A tryptophan on a β-strand marks this site on a YopX domain-containing protein from Clostridium botulinum, a surface it shares with valines, glutamates and a short helix. The binder is a nanobody. Every structure and binding effect here is a computer prediction, not a measurement.

Target: MRKIKFRAWDKIDEKIREVTLIDFEYKKVKLLNDYTDESYLRNFEEVILLEYTGLKDVNNKEFYEGDILHIEIKDKKIKNKIIASSNEVVEHKGYKFGVVWGGHRDFIGLDGFYNTTFKVIGNVYEDSKLLQEG

Starting nanobody: QVQLQESGGGLVQAGGSLRLSCAASGITIDNGILAWYRQTPGKQRERIAIISFGGSTSYVDSVKGRFTISRDDAKNTMYLQMNSLIPEDTAVYYCNLLNTYEGSLRGFWGRGTQVTVSS

Backbone model:
Amino acid sequence: MRKIKFRAWDKIDEKIREVTLIDFEYKKVKLLNDYTDESYLRNFEEVILLEYTGLKDVNNKEFYEGDILHIEIKDKKIKNKIIASSNEVVEHKGYKFGVVWGGHRDFIGLDGFYNTTFKVIGNVYEDSKLLQEG
Amino acid sequence: QVQLQESGGGLVQAGGSLRLSCAASGITIDNGILAWYRQTPGKQRERIAIISFGGSTSYVDSVKGRFTISRDDAKNTMYLQMNSLIPEDTAVYYCNLLNTYEGSLRGFWGRGTQVTVSS
Repeated sequence: MRKIKFRAWDKIDEKIREVTLIDFEYKKVKLLNDYTDESYLRNFEEVILLEYTGLKDVNNKEFYEGDILHIEIKDKKIKNKIIASSNEVVEHKGYKFGVVWGGHRDFIGLDGFYNTTFKVIGNVYEDSKLLQEG
Repeated sequence: QVQLQESGGGLVQAGGSLRLSCAASGITIDNGILAWYRQTPGKQRERIAIISFGGSTSYVDSVKGRFTISRDDAKNTMYLQMNSLIPEDTAVYYCNLLNTYEGSLRGFWGRGTQVTVSS
């Protein structure tokens, strides 16, 4: 079983927060403001839960649904040659975390990439303009 | 069943304008990220405009100042106002919604609408 954890888009404060507790009985989420180290509660309808993928980027940073990855595919033969790159959002579809990739915009599971690095550069709720820069 | 439906495409003279609409059903656009893409034959589908749920917009350079993306969450519809059209804008235009659906963040596509700009 992979580590189960979440972040949340807090619709009220308009910030991504760490989730420390989900209360299904009372439909509450406990969020941590990591700048102030203070916890607070939100109702389920006041947040968007974003699941941990179980994966880490090239800098060993854990990444989640809604994160924006800078993705670089490297050449098999020519060391360090980048043959394709793009900024894409992590989605969750068909039991897989993945991105929409390529000229046909097909969903590709993260496990379907080879010779590839992922780097977290932001998230879609705070940084959507980064999708135009890839 | 989720469906995005584009409308407003067609034939227009260079220098003219069109307004594209994308109506969503089976899913709300509230809290979603919306985008327009376009594709010409033999080329990659290009993301040309994005609007966040908070109304922030971003555009590729080739359409900045001529195209305006907007959203009307109450009507569950987004728009692309296309002004000062040039023949290079000829493409199939697709709307895209990224939102949570059944507990998961995922994207949805419209079927596309043809825009043809004649010189």

Numbering is sequential along each chain, with no antibody scheme. Each variant alters the best binder so far, called the reference, and changes carry forward only where stated.

Problem: Could you say whether Y59F is favourable for predicted binding?

Solution: It is neutral. This CDR2 position only grazes target Q132 with either ring, so the hydroxyl seems dispensable.

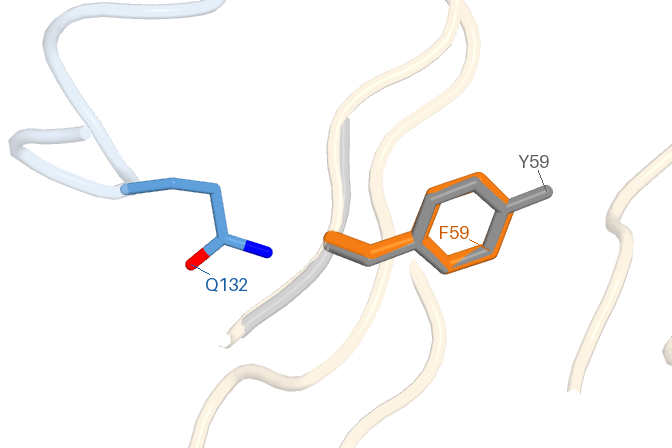
Y59F beside target Q132, with the old side chain gray, the new orange and the target blue. These views use one predicted model apiece and draw its polar contacts as dashes; the discussion ignores those that don't recur across predictions.

Problem: Do S58N and L98D strengthen predicted binding?

Solution: No, predicted binding gets far weaker. In the reference, CDR2's S58 meets target K129 and Q132, while CDR3's L98 rests against target V89, E91 and V124. The variant cannot be placed reliably. Putting a carboxylate among two valines and a glutamate is probably costly, though neither change is isolated.

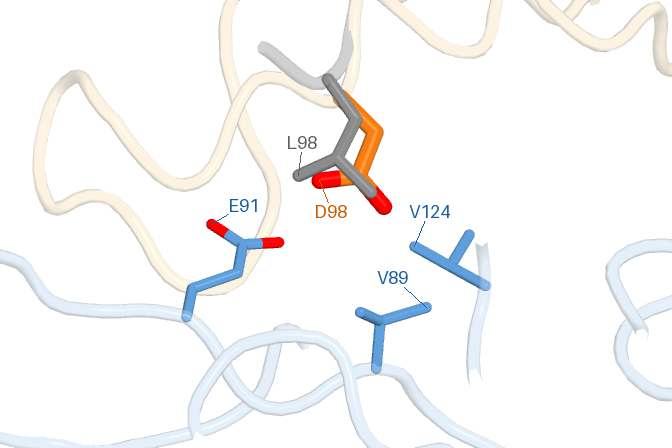
L98D laid onto the reference pose, with target V89, E91 and V124.

Problem: Claim: the N31E variant is a better predicted binder than the reference. Agree or disagree?

Solution: Disagree; it comes out about equal. This CDR1 residue keeps its contact with target K11 and adds a salt bridge, which may only repay the cost of displacing water.

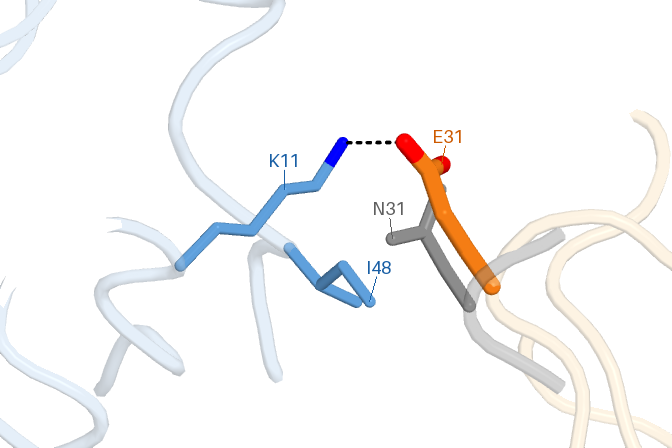
N31E with target K11 and I48.

Problem: With F53Y and S58D, would you expect a stronger or weaker binder?

Solution: Weaker, by prediction. In CDR2, the ring at 53 stays on target W9 but trades target Y125 for K11, which binder N31 no longer touches. D58 still meets target K129 but loses the backbone hydrogen bond to target Q132, against which binder R47 now rests. Either change could be responsible.

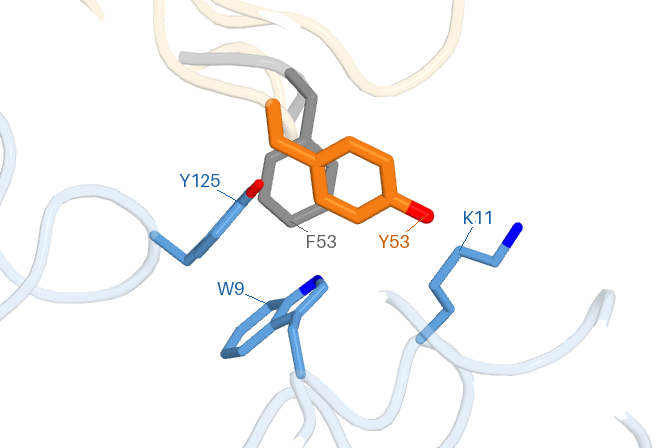
F53Y with target W9, K11 and Y125.

Problem: Is G103Y a favourable change for modelled binding?

Solution: No, it is unfavourable. Both residues merely brush target E65, so contacts don't explain the loss. CDR3 may need glycine's flexibility here.

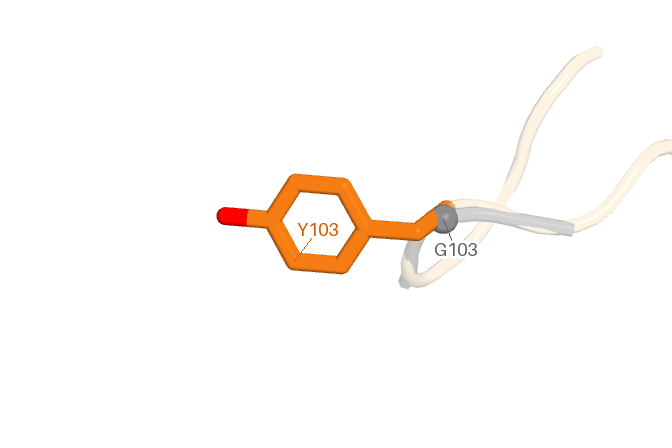
G103Y, with no target residue close enough to draw.

Problem: Does I33K strengthen computed binding?

Solution: No, computed binding gets much weaker. CDR1's I33 lies against target V124, and with lysine no dependable pose emerges. This hydrophobic contact probably cannot accommodate a charge.

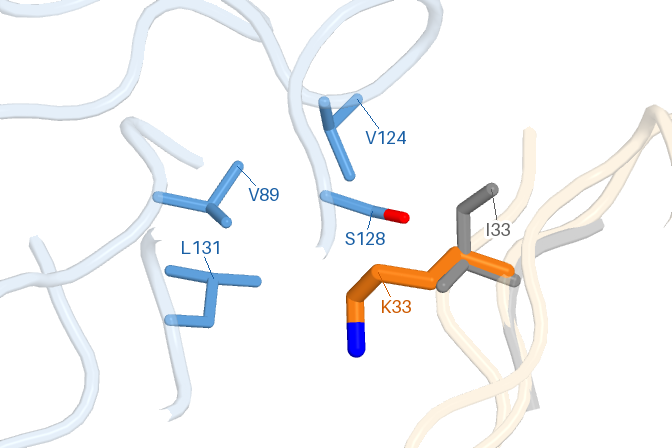
I33K with target V89, V124, S128 and L131.

Problem: Claim: G107T improves predicted binding. Agree or disagree?

Solution: Agree, and the variant becomes the reference. Glycine at this CDR3 position offers only a backbone hydrogen bond to target E91. Threonine keeps it, adds a side-chain hydrogen bond to that glutamate and touches target V100. Its hydroxyl and methyl appear well matched to an acid beside a valine.

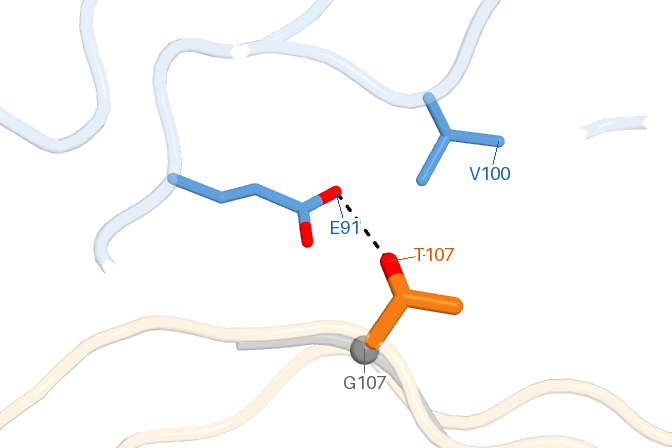
G107T with target E91 and V100.

Problem: Would F53V with L105Y make a stronger or weaker predicted binder?

Solution: Far weaker, as modelled. V53 keeps target Y125 but loses W9. In CDR3, L105 lies against target E65 and makes backbone hydrogen bonds to E65 and H92. Tyrosine retains these, reaches target L50, G66 and V124, and hydrogen-bonds to target Y125. The extra contacts may conceal crowding, but the two changes are not separated.

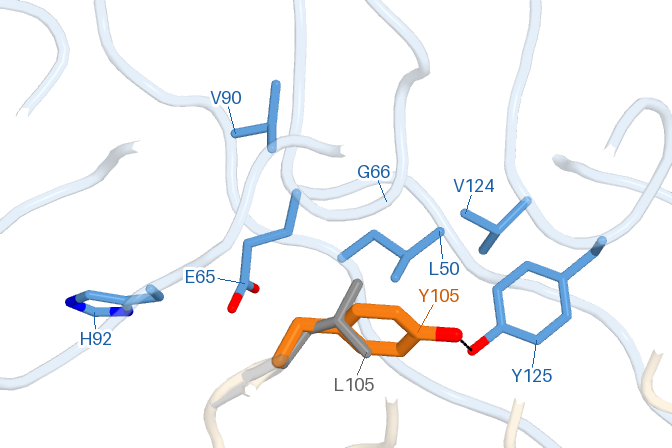
L105Y with target L50, E65, H92 and Y125.

Problem: Could you say whether L105H with T107D is favourable for predicted binding?

Solution: No, it is highly unfavourable. L105's hold on target E65 and H92, and T107's on target E91 and V100, give way to an uncertain pose. Aspartate may repel E91, and histidine may be too polar to replace leucine.

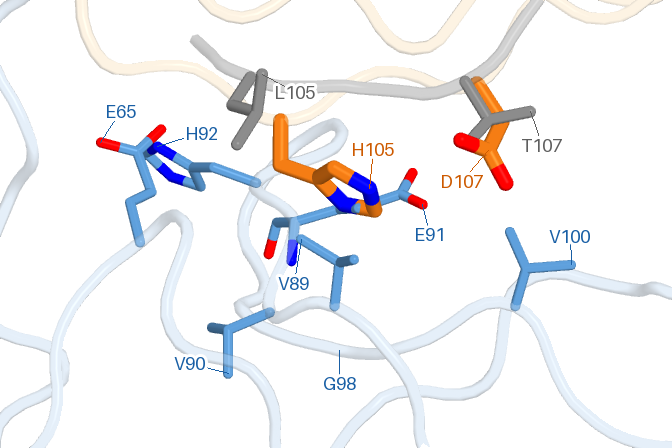
L105H and T107D laid onto the reference pose, with target E65, E91, H92 and V100.

Problem: Does L105Q alone strengthen modelled binding?

Solution: No, modelled binding gets far weaker, and the nanobody finds no convincing position. Glutamine could in principle make the same backbone bonds to target E65 and H92, which suggests that leucine's hydrophobic side chain helps seat the loop.

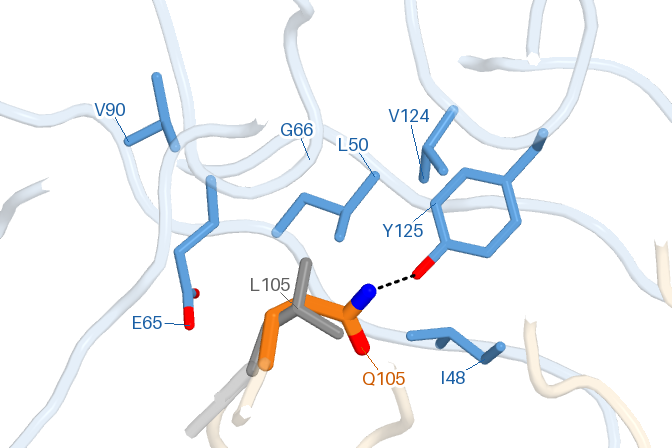
L105Q with target L50, E65, V90 and Y125.

Problem: Claim: N31H with R106Q gives a better predicted binder. Agree or disagree?

Solution: Agree, and both changes join the reference. H31 touches target K11 as asparagine does. In CDR3, R106 presses a positive charge against target K93, whereas glutamine only skims target E91, H92 and K93. Relief of repulsion is plausible, though neither change can take sole credit.

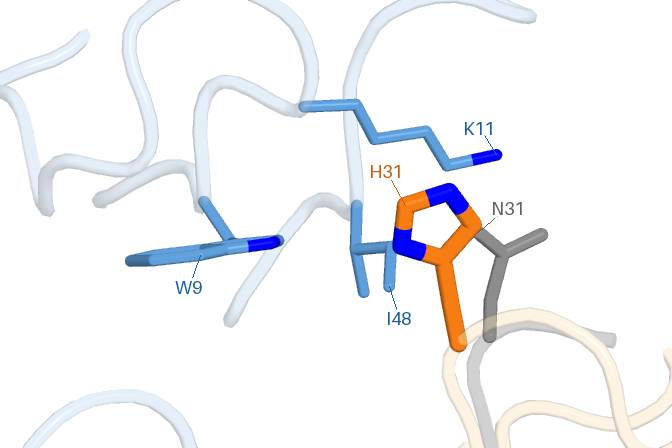
N31H with target W9, K11 and I48.

Problem: With T100A, would you expect a stronger or weaker binder?

Solution: Neither; the prediction is comparable to before. CDR3's T100 hardly reaches target I48 and Y125. Alanine settles against I48, and binder H31 gains a hydrogen bond to target W9, without evident benefit.

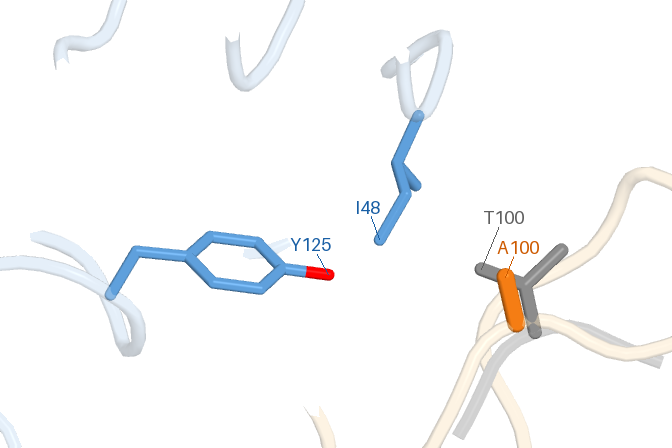
T100A with target I48 and Y125.

Problem: Is L98F with G103P favourable for computed binding?

Solution: No, it is very unfavourable. F98 keeps target V89 and E91 and adds V124, while P103 loses glycine's faint touch on target E65. The pose shifts, parting binder H31 from target K11 and binder R47 from target L131. A bulkier ring or a stiffer loop could be the cause.

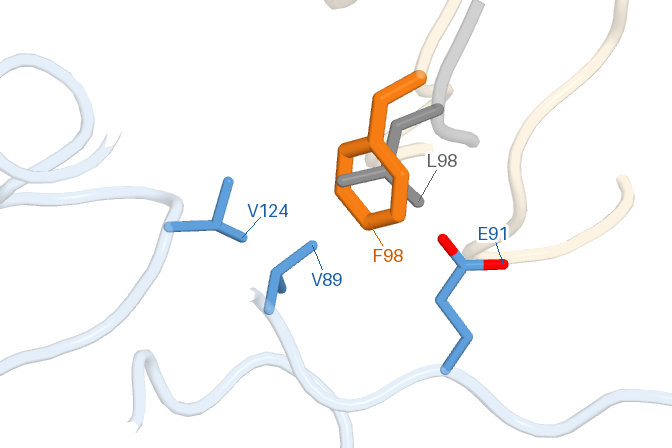
L98F with target V89, E91 and V124.

Problem: Do F53K and S104P strengthen predicted binding?

Solution: No, predicted binding gets weaker. K53 gives up target W9 and Y125, and P104 in CDR3 loses serine's hydrogen bond and packing with target H92. Binder T100 gains contacts with target V124 and Y125, apparently too little to compensate.

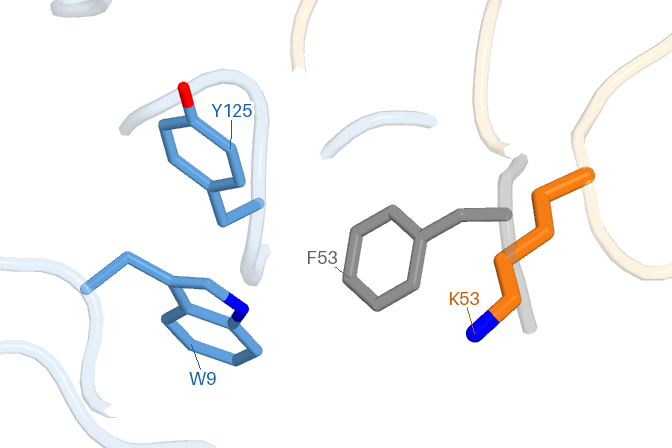
F53K with target W9 and Y125.

Problem: Claim: the L105K variant is a better modelled binder. Agree or disagree?

Solution: Disagree; it is predicted to bind far worse. Although leucine's neighbour, target E65, might seem to invite a salt bridge, lysine yields no trustworthy pose. The nonpolar surroundings probably matter more.

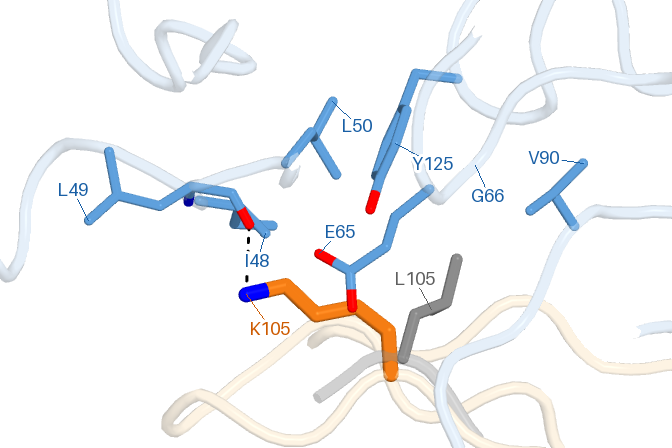
L105K with target I48, L50, E65 and V90.

Problem: Would L105I with T107G make a stronger or weaker predicted binder?

Solution: Much weaker, as computed. I105 keeps the backbone bonds and adds target L50, G66 and Y125, but G107 surrenders the side-chain bond to target E91 and the contact with V100. Binder F53 also loses target W9. Undoing the earlier gain probably contributes, leaving isoleucine's share unclear.

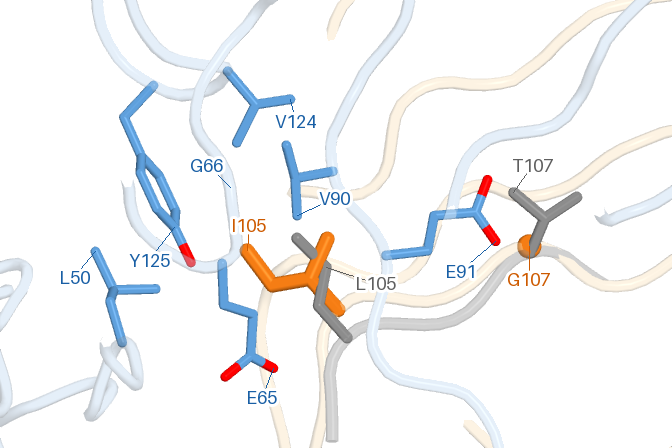
L105I and T107G with target L50, E65, E91 and Y125.

Problem: Could you say whether S104R is favourable for predicted binding?

Solution: It is neither favourable nor harmful. Arginine preserves serine's hydrogen bond and packing with target H92 and adds salt bridges to target E51 and E65. Immobilising and desolvating a long side chain may cancel their value.

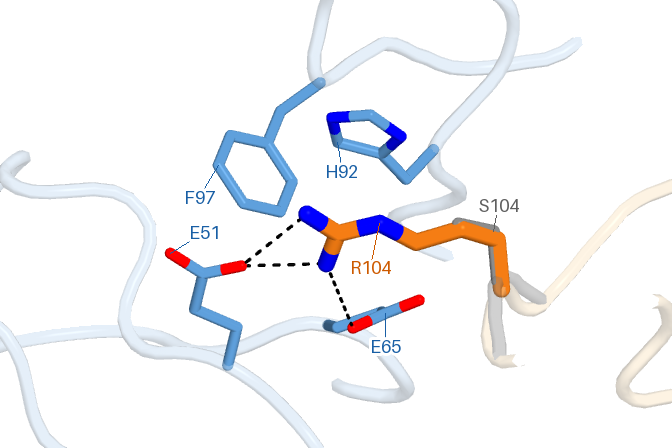
S104R with target E51, E65, H92 and F97.

Problem: Do F53V and G54K strengthen modelled binding?

Solution: Yes, modelled binding strengthens, and both changes are kept. Valine here holds target W9 and Y125, as phenylalanine does. Next door in CDR2, G54 has no stable partner, whereas lysine lies against target E14, a plausible charge match although no salt bridge appears. Binder I33, S58 and L98 also gain packing. Neither change is tested alone.

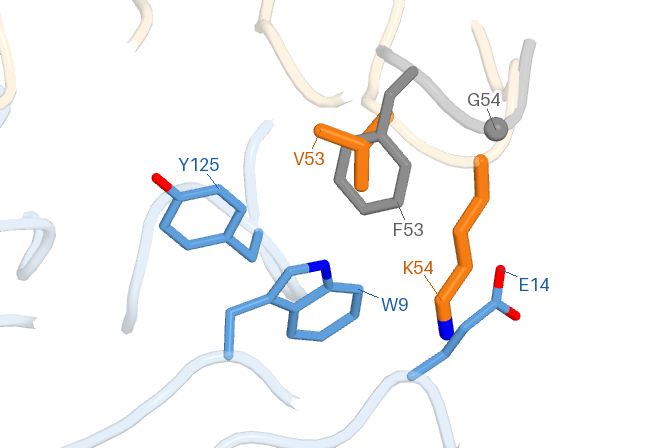
F53V and G54K with target W9, E14 and Y125.

This last variant is the best overall. It carries N31H, F53V, G54K, R106Q and G107T, has a confidently modelled interface and is predicted to bind far better than the start.

Final nanobody: QVQLQESGGGLVQAGGSLRLSCAASGITIDHGILAWYRQTPGKQRERIAIISVKGSTSYVDSVKGRFTISRDDAKNTMYLQMNSLIPEDTAVYYCNLLNTYEGSLQTFWGRGTQVTVSS

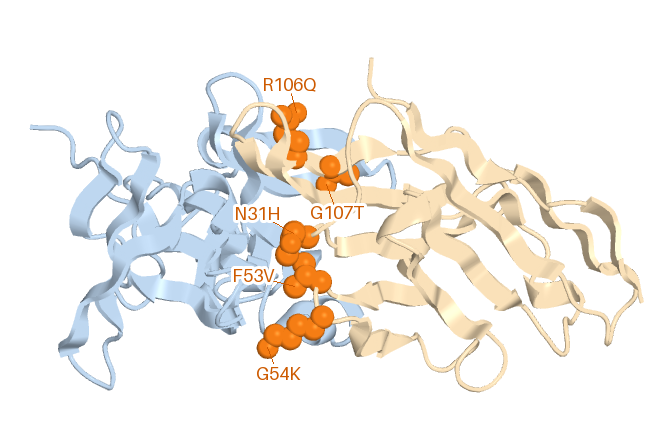
The final complex, with the target pale blue, the binder pale orange and the changed side chains as orange spheres.

The predictions favour a CDR3 fastened along the target's V89 to H92 strand, with leucines at binder positions 98 and 105, a hydrogen-bonding side chain at 104 and threonine at 107. They also favour hydrophobic residues at binder 33 and 53, facing target V124, Y125 and W9. Neutral glutamine at binder 106 and lysine at 54 appear to suit the nearby target charges, though each arrives with a partner change. The framework contributes untested contacts, with binder Y37, R45 and W109 around target R105, and binder R47 paired with target E88.

The predictions argue against charged or polar replacements at binder 33, 105 and probably 98, and against replacing binder G103 with a bulky or rigid residue. Extra salt bridges at binder 31 and 104 bring no computed gain, so preserving the hydrophobic fit and backbone pairing comes first.